Student: The target is a DUF1870 domain-containing protein from Halomonadaceae: MNAKELQALRKMLMLDVSEAAEIIGGVSKRSWQYWEAGRSPVPDDVEDKMLGLLTQRQYLMDEIEAKLDKEGDTISVPFYVHHAEFSEANPGKGILPWRISQSVAAELYANNLVNLK

The starting binder is an antibody Fv: VH: EVQLVQSGAEVKKPGSSVKVSCKASGGSFRHSAISWVRQAPGQGLEWMGVIYIVLDYTNYAQKFQGRVTITADESTSTAYMELSSLRSEDTAVYYCARRYIESLYFQYWGQGTLVTVSS VL: NFMLTQPHSVSESPGKTVTISCTRSSGAFARKRLQWYQQRPGSAPTTVIYEANKRPSGVPDRFSGSIDSSSNSASLTISGLKTEDEADYYCQSYDAFLWVTVFGGGTKLTVL

Here is the predicted structure of the unmutated complex.
């Protein structure tokens, strides 16, 4: 994984730099920025984590697509602007499921497949 | 060959805690999700939670939130489940179950650990 | 999240065919998220069907699975029933929004 691929995936996952640095990298925001700038190589364990998140993202895409096929019309999917709202509705769930849910909802809305609620 | 070997049976008093271990051999421990599933006598399978090893992310069933802690040690390829504030209803066989993160089915199961909670 | 409902028990004679149902309470099944496990007395579960209709190596082809989208249900079918098939059977799915696993209540298969 090169620097541009890391940044592209982080943005597609809707992770901000501080979240990615802490949760994925286990590093400071500055260290993560060096990876995205191409000043340091992306560690293999960071690549592994990013690819693991893409797998979880695909599972949620598949779930919502199955619901769309069953219902035959556009559906509404939840979009929690803030993690606190997500956590209140889904106790004990962390940042990663929240950000994956936003990423998928945004893509499907942009493709006119869902409404956000 | 992939194997999951669990720690031995335990007898506990109400209000105490139990910690069950699950040692994995073979395959990629790092790319695994290890779930804990319990089965009370004569009852069905009850999912308790999971650790996604590579993601270092834990998730618990709402029923166990606040009482269960799932951890892993990559250096020993061992996952752990700790259940606190034990009650007689927690008497069950506790299984660890392993899937790879790219799969949603449990390919490998531990032999089970009987935890008995009695006064 | 959703629930998976199975009949408590089913029975059938050796050589016959049995079908065990698994109904999802809300949402829809995606094929990758439907598994079936067999549990014999005193043993850990083993996978007999994954991804709705696939068999792991070593599972006989008399085990098959399907999904019916109109009833939001899945089925495990065992043909040529043998006495060794007497076990508890569990369906399992995954809630991809919450990242949690869901098991059905289990079905006791008796071979008479």

Where do they meet?

Tutor: Mainly along the target's helical stretch from Asp45 to Lys70, and around Leu96, Pro97 and Ile100. Target residues have no prefix, while H: and L: mark the binder's heavy and light chains, each numbered sequentially. All structures and shifts in binding are computed predictions, unconfirmed by measurement. Each candidate is built on and compared with the baseline, the best design so far.

Student: How would you describe the impact of L:A96R on binding?

Tutor: Strongly negative, the prediction says. In CDR-L3, L:Ala96 nestles against Tyr59, Leu60 and Glu63, its backbone hydrogen-bonding to Glu63. With arginine, the binder cannot be placed reliably, perhaps because a long side chain has no room here.

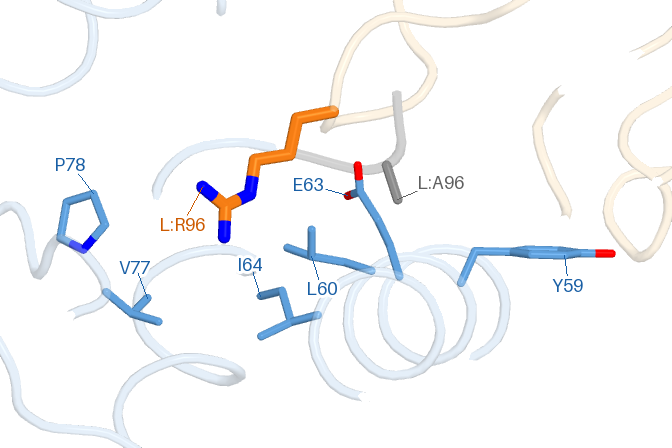
L:A96R, with the old side chain gray, the new one orange, and target residues including Tyr59, Leu60 and Glu63 blue. Only one of the repeated predictions is pictured each time, with dashes for its possible hydrogen bonds; only those that persist from model to model count as bonds in the text.

Student: Sort H:Y52N with L:A96L and L:V100L into a bin: stronger binder, weaker binder, or no change.

Tutor: A much weaker binder, as modelled. H:Tyr52 in CDR-H2 only grazes Gln56, as L:Val100 in CDR-L3 does Lys93, and the candidate has no dependable docking. Crowding at L:96 is again plausible, but the changes aren't separated.

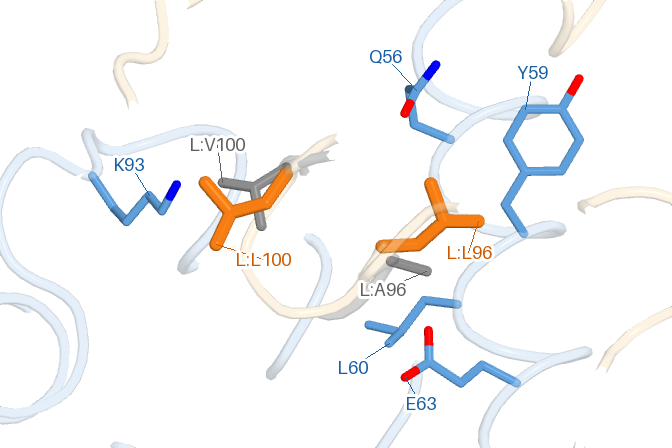
L:A96L and L:V100L, with target Gln56, Tyr59, Leu60, Glu63 and Lys93.

Student: Is the L:K32G candidate going to bind worse?

Tutor: No, it's predicted to bind better, and becomes the baseline. Neither residue at this CDR-L1 position holds a target contact. Nearby, L:Ala30 gains packing on Asp62 and L:Arg33 shifts its packing from Glu63 to Tyr59, while H:Tyr57 settles against Gly94. Glycine's flexibility may let the loop sit better.

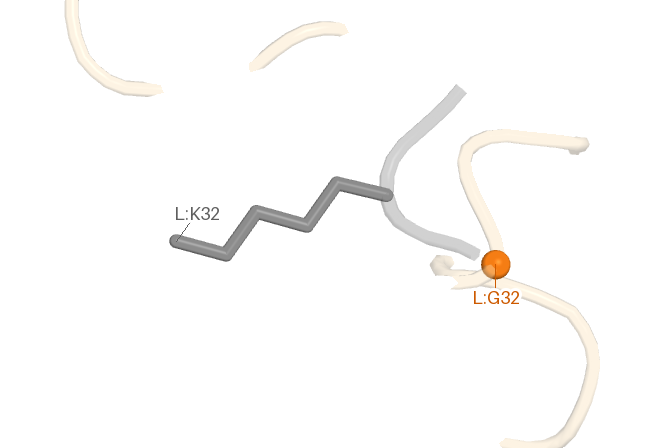
L:K32G, with the old binder laid onto the new pose and no target residue near enough to draw.

Student: What is the impact of H:Y52W, H:L55Y and L:F97Y together?

Tutor: Negative, by prediction. In CDR-H2, H:Trp52 leans more fully on Gln56, and H:Tyr55 gives up Gly52 but reaches Ile24 and Leu96 and hydrogen-bonds to the backbone of Lys49 and Leu53. In CDR-L3, L:Tyr97 trades Pro78 for Leu60. Meanwhile, Asp48 loses its salt bridge with H:Arg30 and its packing with H:Val54. The added bulk may displace neighbours, though no single change can be blamed.

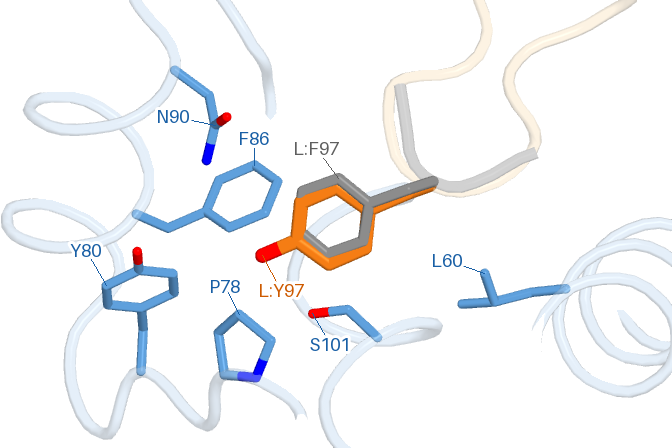
L:F97Y, with target residues including Leu60, Pro78, Phe86 and Ser101.

Student: Stronger, weaker or no change for H:L55T?

Tutor: Far weaker, in the prediction. H:Leu55 lies across Lys49, Gly52 and Leu53, whereas threonine keeps only Lys49. The H:Tyr57 packing on Gly94 and the L:Arg33 hydrogen bond to Tyr59 also go. A short, polar side chain probably cannot cover this nonpolar patch of helix.

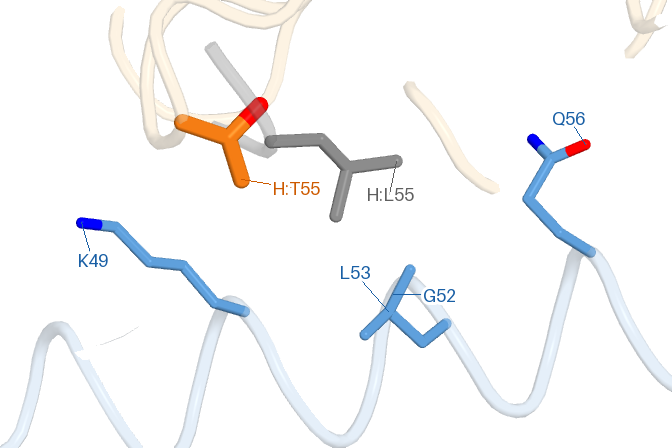
H:L55T, with target Lys49, Gly52, Leu53 and Gln56.

Student: Will L:W99Y bind the target worse?

Tutor: Yes, much worse is the expectation. In CDR-L3, L:Trp99 spans Gln56, Leu96, Pro97 and Ile100, and tyrosine lets go of Leu96 and Ile100. H:Tyr57 and H:Tyr60 lose hydrogen bonds to Gly94 and Lys93, although H:His31 and H:Tyr52 gain contacts. The smaller ring seems to underfill a hydrophobic site.

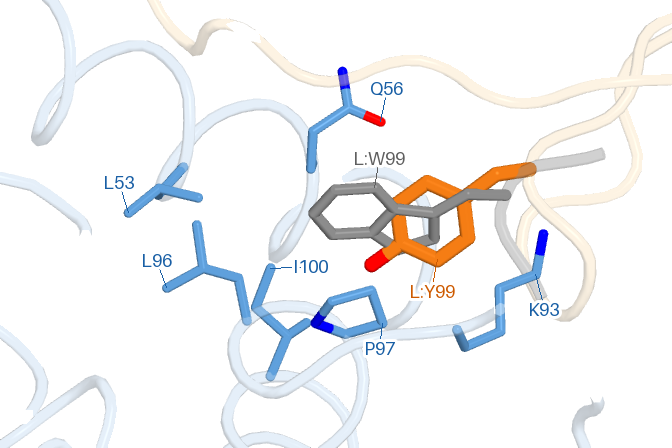
L:W99Y, with target residues including Gln56, Leu96, Pro97 and Ile100.

Student: How would you describe the effect of H:A33V?

Tutor: Positive, as computed, so it joins the baseline. Neither alanine nor valine at this CDR-H1 position steadily touches the target, but H:Ile101 in CDR-H3 now rests on Gly52. Valine may support that loop from behind.

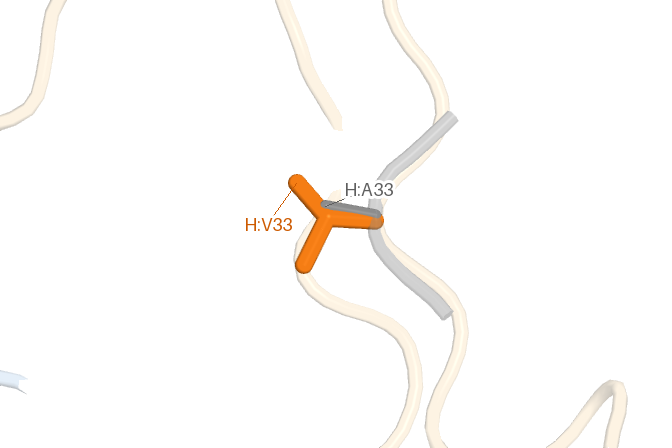
H:A33V, with no target residue near enough to draw.

Student: Which bin does L:N53K go in?

Tutor: No appreciable change is predicted, so the baseline keeps asparagine. This CDR-L2 position makes no lasting target contact with either residue, which probably explains why the added charge matters little.

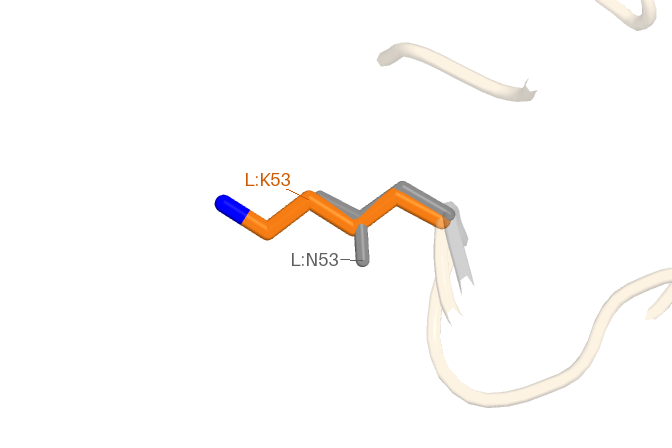
L:N53K, with no target residue within drawing range.

Student: Is a candidate with H:Y57F, H:I101D and L:F29S going to bind worse?

Tutor: Yes, far worse, as modelled. In CDR-H2, H:Phe57 still covers Leu96 and Pro97 but lacks the hydroxyl that bonds to the Gly94 backbone. H:Asp101 leaves Gly52 for Thr55 and a hydrogen bond to Gln56. L:29 in CDR-L1 only brushes Ala66 either way, yet nearby L:Arg31 loses its salt bridge to Asp62. The lost bonds or the cost of burying a charge could each contribute.

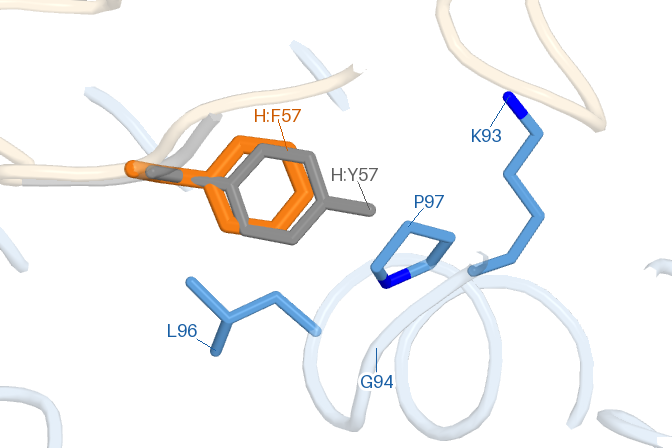
H:Y57F, with target Lys93, Gly94, Leu96 and Pro97.

Student: What impact does L:Y94K have?

Tutor: A heavily negative one is predicted. L:Tyr94 in CDR-L3 hydrogen-bonds to Gln56 and lies against Tyr59, and with lysine no trustworthy complex emerges. A flexible, charged chain presumably cannot replace a flat ring with a well-placed hydroxyl.

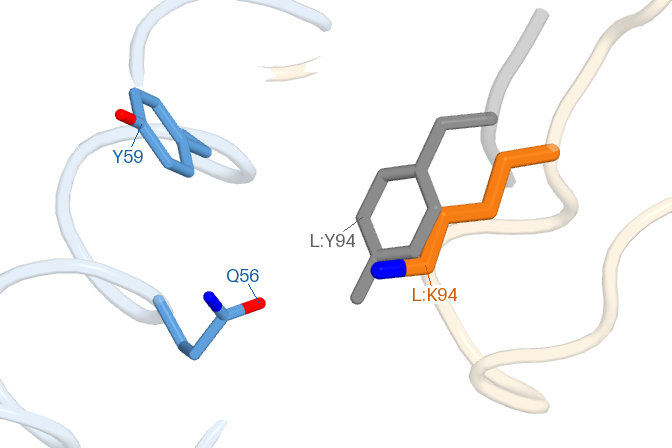
L:Y94K, with target Gln56 and Tyr59.

Student: Sort H:H31F with L:A30S and L:R33N: stronger, weaker or unchanged?

Tutor: Stronger, by prediction, and all three enter the baseline. In CDR-H1, H:Phe31 packs against Asp48, which histidine only skims. In CDR-L1, L:Ser30 keeps Asp62 but drops Glu63, and L:Asn33 gives up arginine's contacts with Tyr59 and Asp62. The salt bridges from L:Arg33 and L:Arg31 to Asp62 disappear. The new packing may help, but the contacts don't really explain this gain.

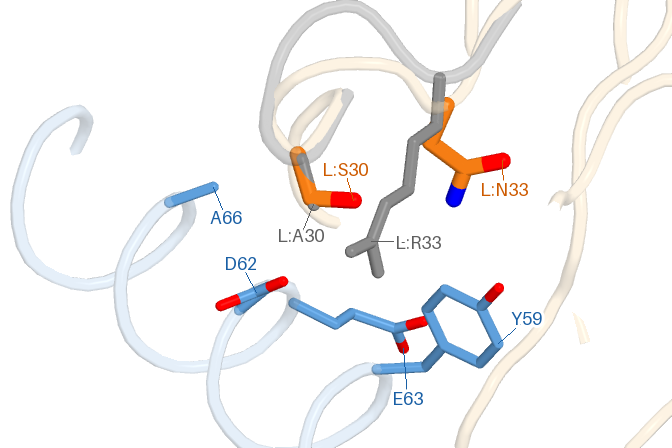
L:A30S and L:R33N, with target Tyr59, Asp62, Glu63 and Ala66.

Student: Does L:W99M bind worse?

Tutor: Yes, the computed binding is far worse. Like tyrosine, methionine retains Gln56 and Pro97 but misses Leu96 and Ile100, and the H:Tyr57 bond to Gly94 breaks again. Being hydrophobic is apparently not enough without tryptophan's breadth.

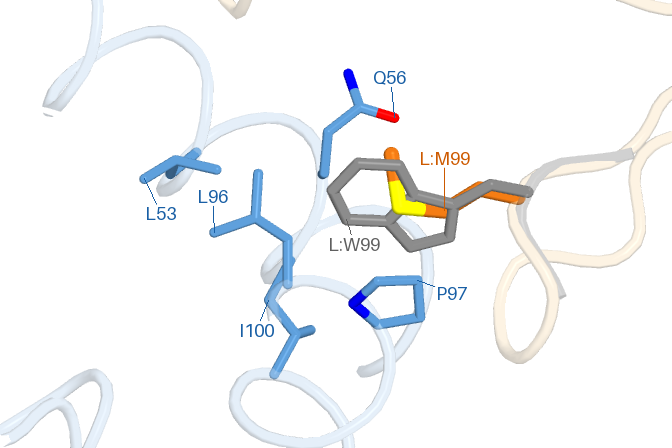
L:W99M, with target Leu53, Gln56, Leu96, Pro97 and Ile100.

Student: How would you describe the impact of H:Y52W, L:S30D and L:F97R?

Tutor: Very negative, as modelled. In the baseline, H:Tyr52 meets Gln56, L:Ser30 meets Asp62, and L:Phe97 sits among Leu60, Pro78, Phe86 and Ser101. The candidate's placement is too uncertain to read contacts from. Arginine in a largely nonpolar pocket and aspartate beside Asp62 are both suspects, and the bulkier tryptophan isn't cleared.

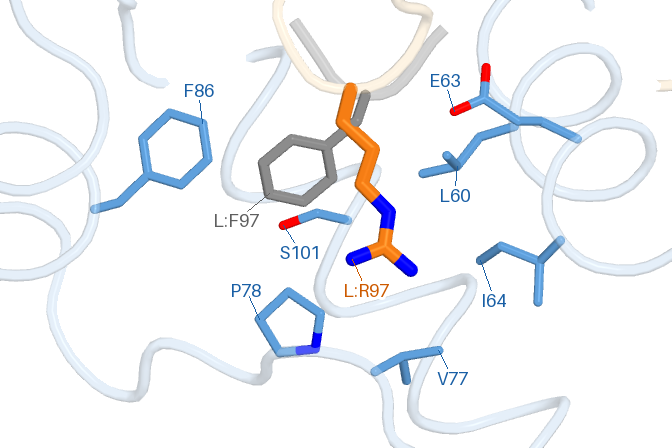
L:F97R laid onto the earlier design's pose, with target residues including Leu60, Pro78, Phe86 and Ser101.

Student: Where would you sort H:L104T?

Tutor: Among the predicted weaker binders. Both residues at this CDR-H3 position touch Tyr59, but light-chain contacts shift: L:Ala28 moves from Lys70 to Lys67, L:Phe97 swaps Leu60 for Tyr80, and L:Ser30 leaves Asp62. Leucine's larger nonpolar surface may seat Tyr59 better.

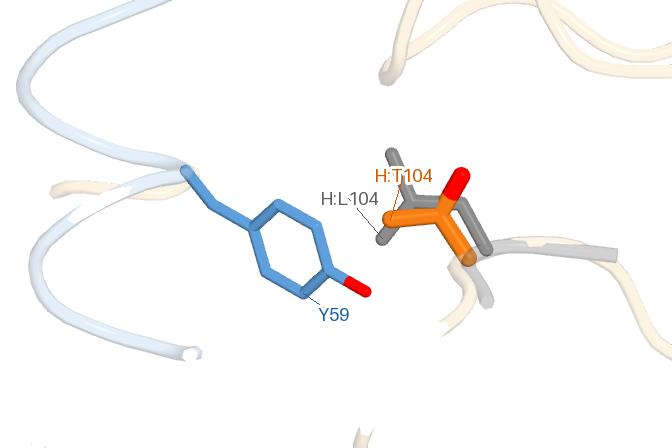
H:L104T, with target Tyr59.

Student: On the present baseline, is L:W99Y going to bind worse?

Tutor: Yes, it's again expected to be far worse. Where tryptophan bridges Gln56 and the Leu96 patch, tyrosine now yields no reliable arrangement. The changes adopted since apparently don't make up for the smaller ring.

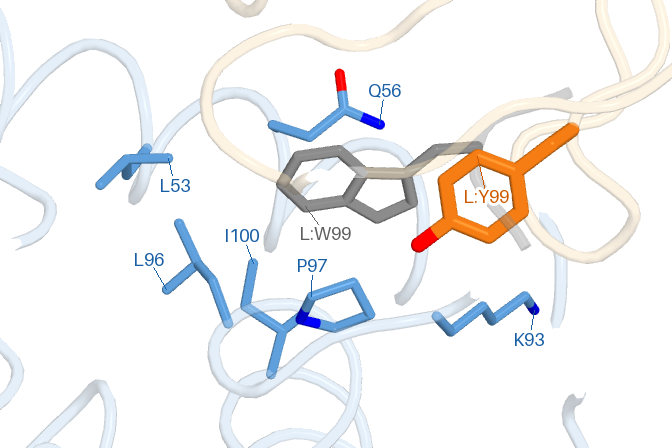
L:W99Y, with target Leu53, Gln56, Lys93, Leu96, Pro97 and Ile100.

Student: What is the impact of H:V54I, H:L104P and L:S30G?

Tutor: Negative, in the prediction. H:Ile54 in CDR-H2 keeps valine's contacts with Asp48 and Lys49, and H:Pro104 still meets Tyr59, but L:Gly30 only grazes Asp62. Among other shifts, H:Leu55 trades Gly52 for Leu96, and L:Ala96 stops packing against Glu63. Losing H:Leu104 may matter, as with threonine, but its share isn't isolated.

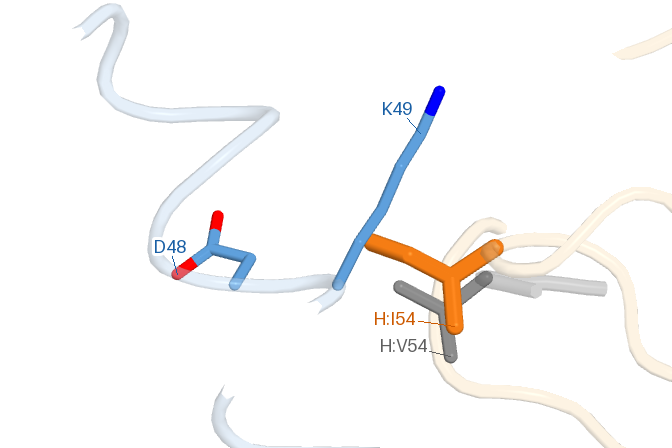
H:V54I, with target Asp48 and Lys49.

Student: Which design comes out best overall?

Tutor: The one carrying H:H31F, H:A33V, L:A30S, L:K32G and L:R33N. It is predicted to bind far better than the start, with a confidently modelled interface: VH: EVQLVQSGAEVKKPGSSVKVSCKASGGSFRFSVISWVRQAPGQGLEWMGVIYIVLDYTNYAQKFQGRVTITADESTSTAYMELSSLRSEDTAVYYCARRYIESLYFQYWGQGTLVTVSS VL: NFMLTQPHSVSESPGKTVTISCTRSSGAFSRGNLQWYQQRPGSAPTTVIYEANKRPSGVPDRFSGSIDSSSNSASLTISGLKTEDEADYYCQSYDAFLWVTVFGGGTKLTVL

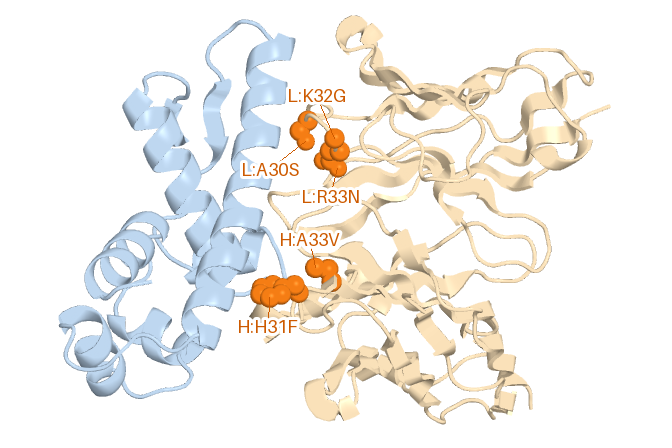
The whole final complex, with the target pale blue, the binder pale orange and side chains that differ from the start as orange spheres.

Student: So what does this target want from a binder?

Tutor: The predictions favor a closely fitted, largely nonpolar centre. In CDR-L3, that means tyrosine at L:94 for Gln56 and Tyr59, a small alanine at L:96, and tryptophan at L:99 to reach Leu96 and Ile100. On the heavy chain, they favor leucine at H:55 over Gly52 and Leu53, and at H:104 against Tyr59. Phenylalanine at L:97 and tyrosine at H:57 also look worth keeping, though that evidence comes from combined changes.

Around this centre, the predictions favor glycine at L:32 and valine at H:33, which seem to act indirectly, along with H:Phe31, L:Ser30 and L:Asn33 as a set. They argue against bulk at L:96, smaller side chains at L:99, H:55 or H:104, and new charges in the packed centre.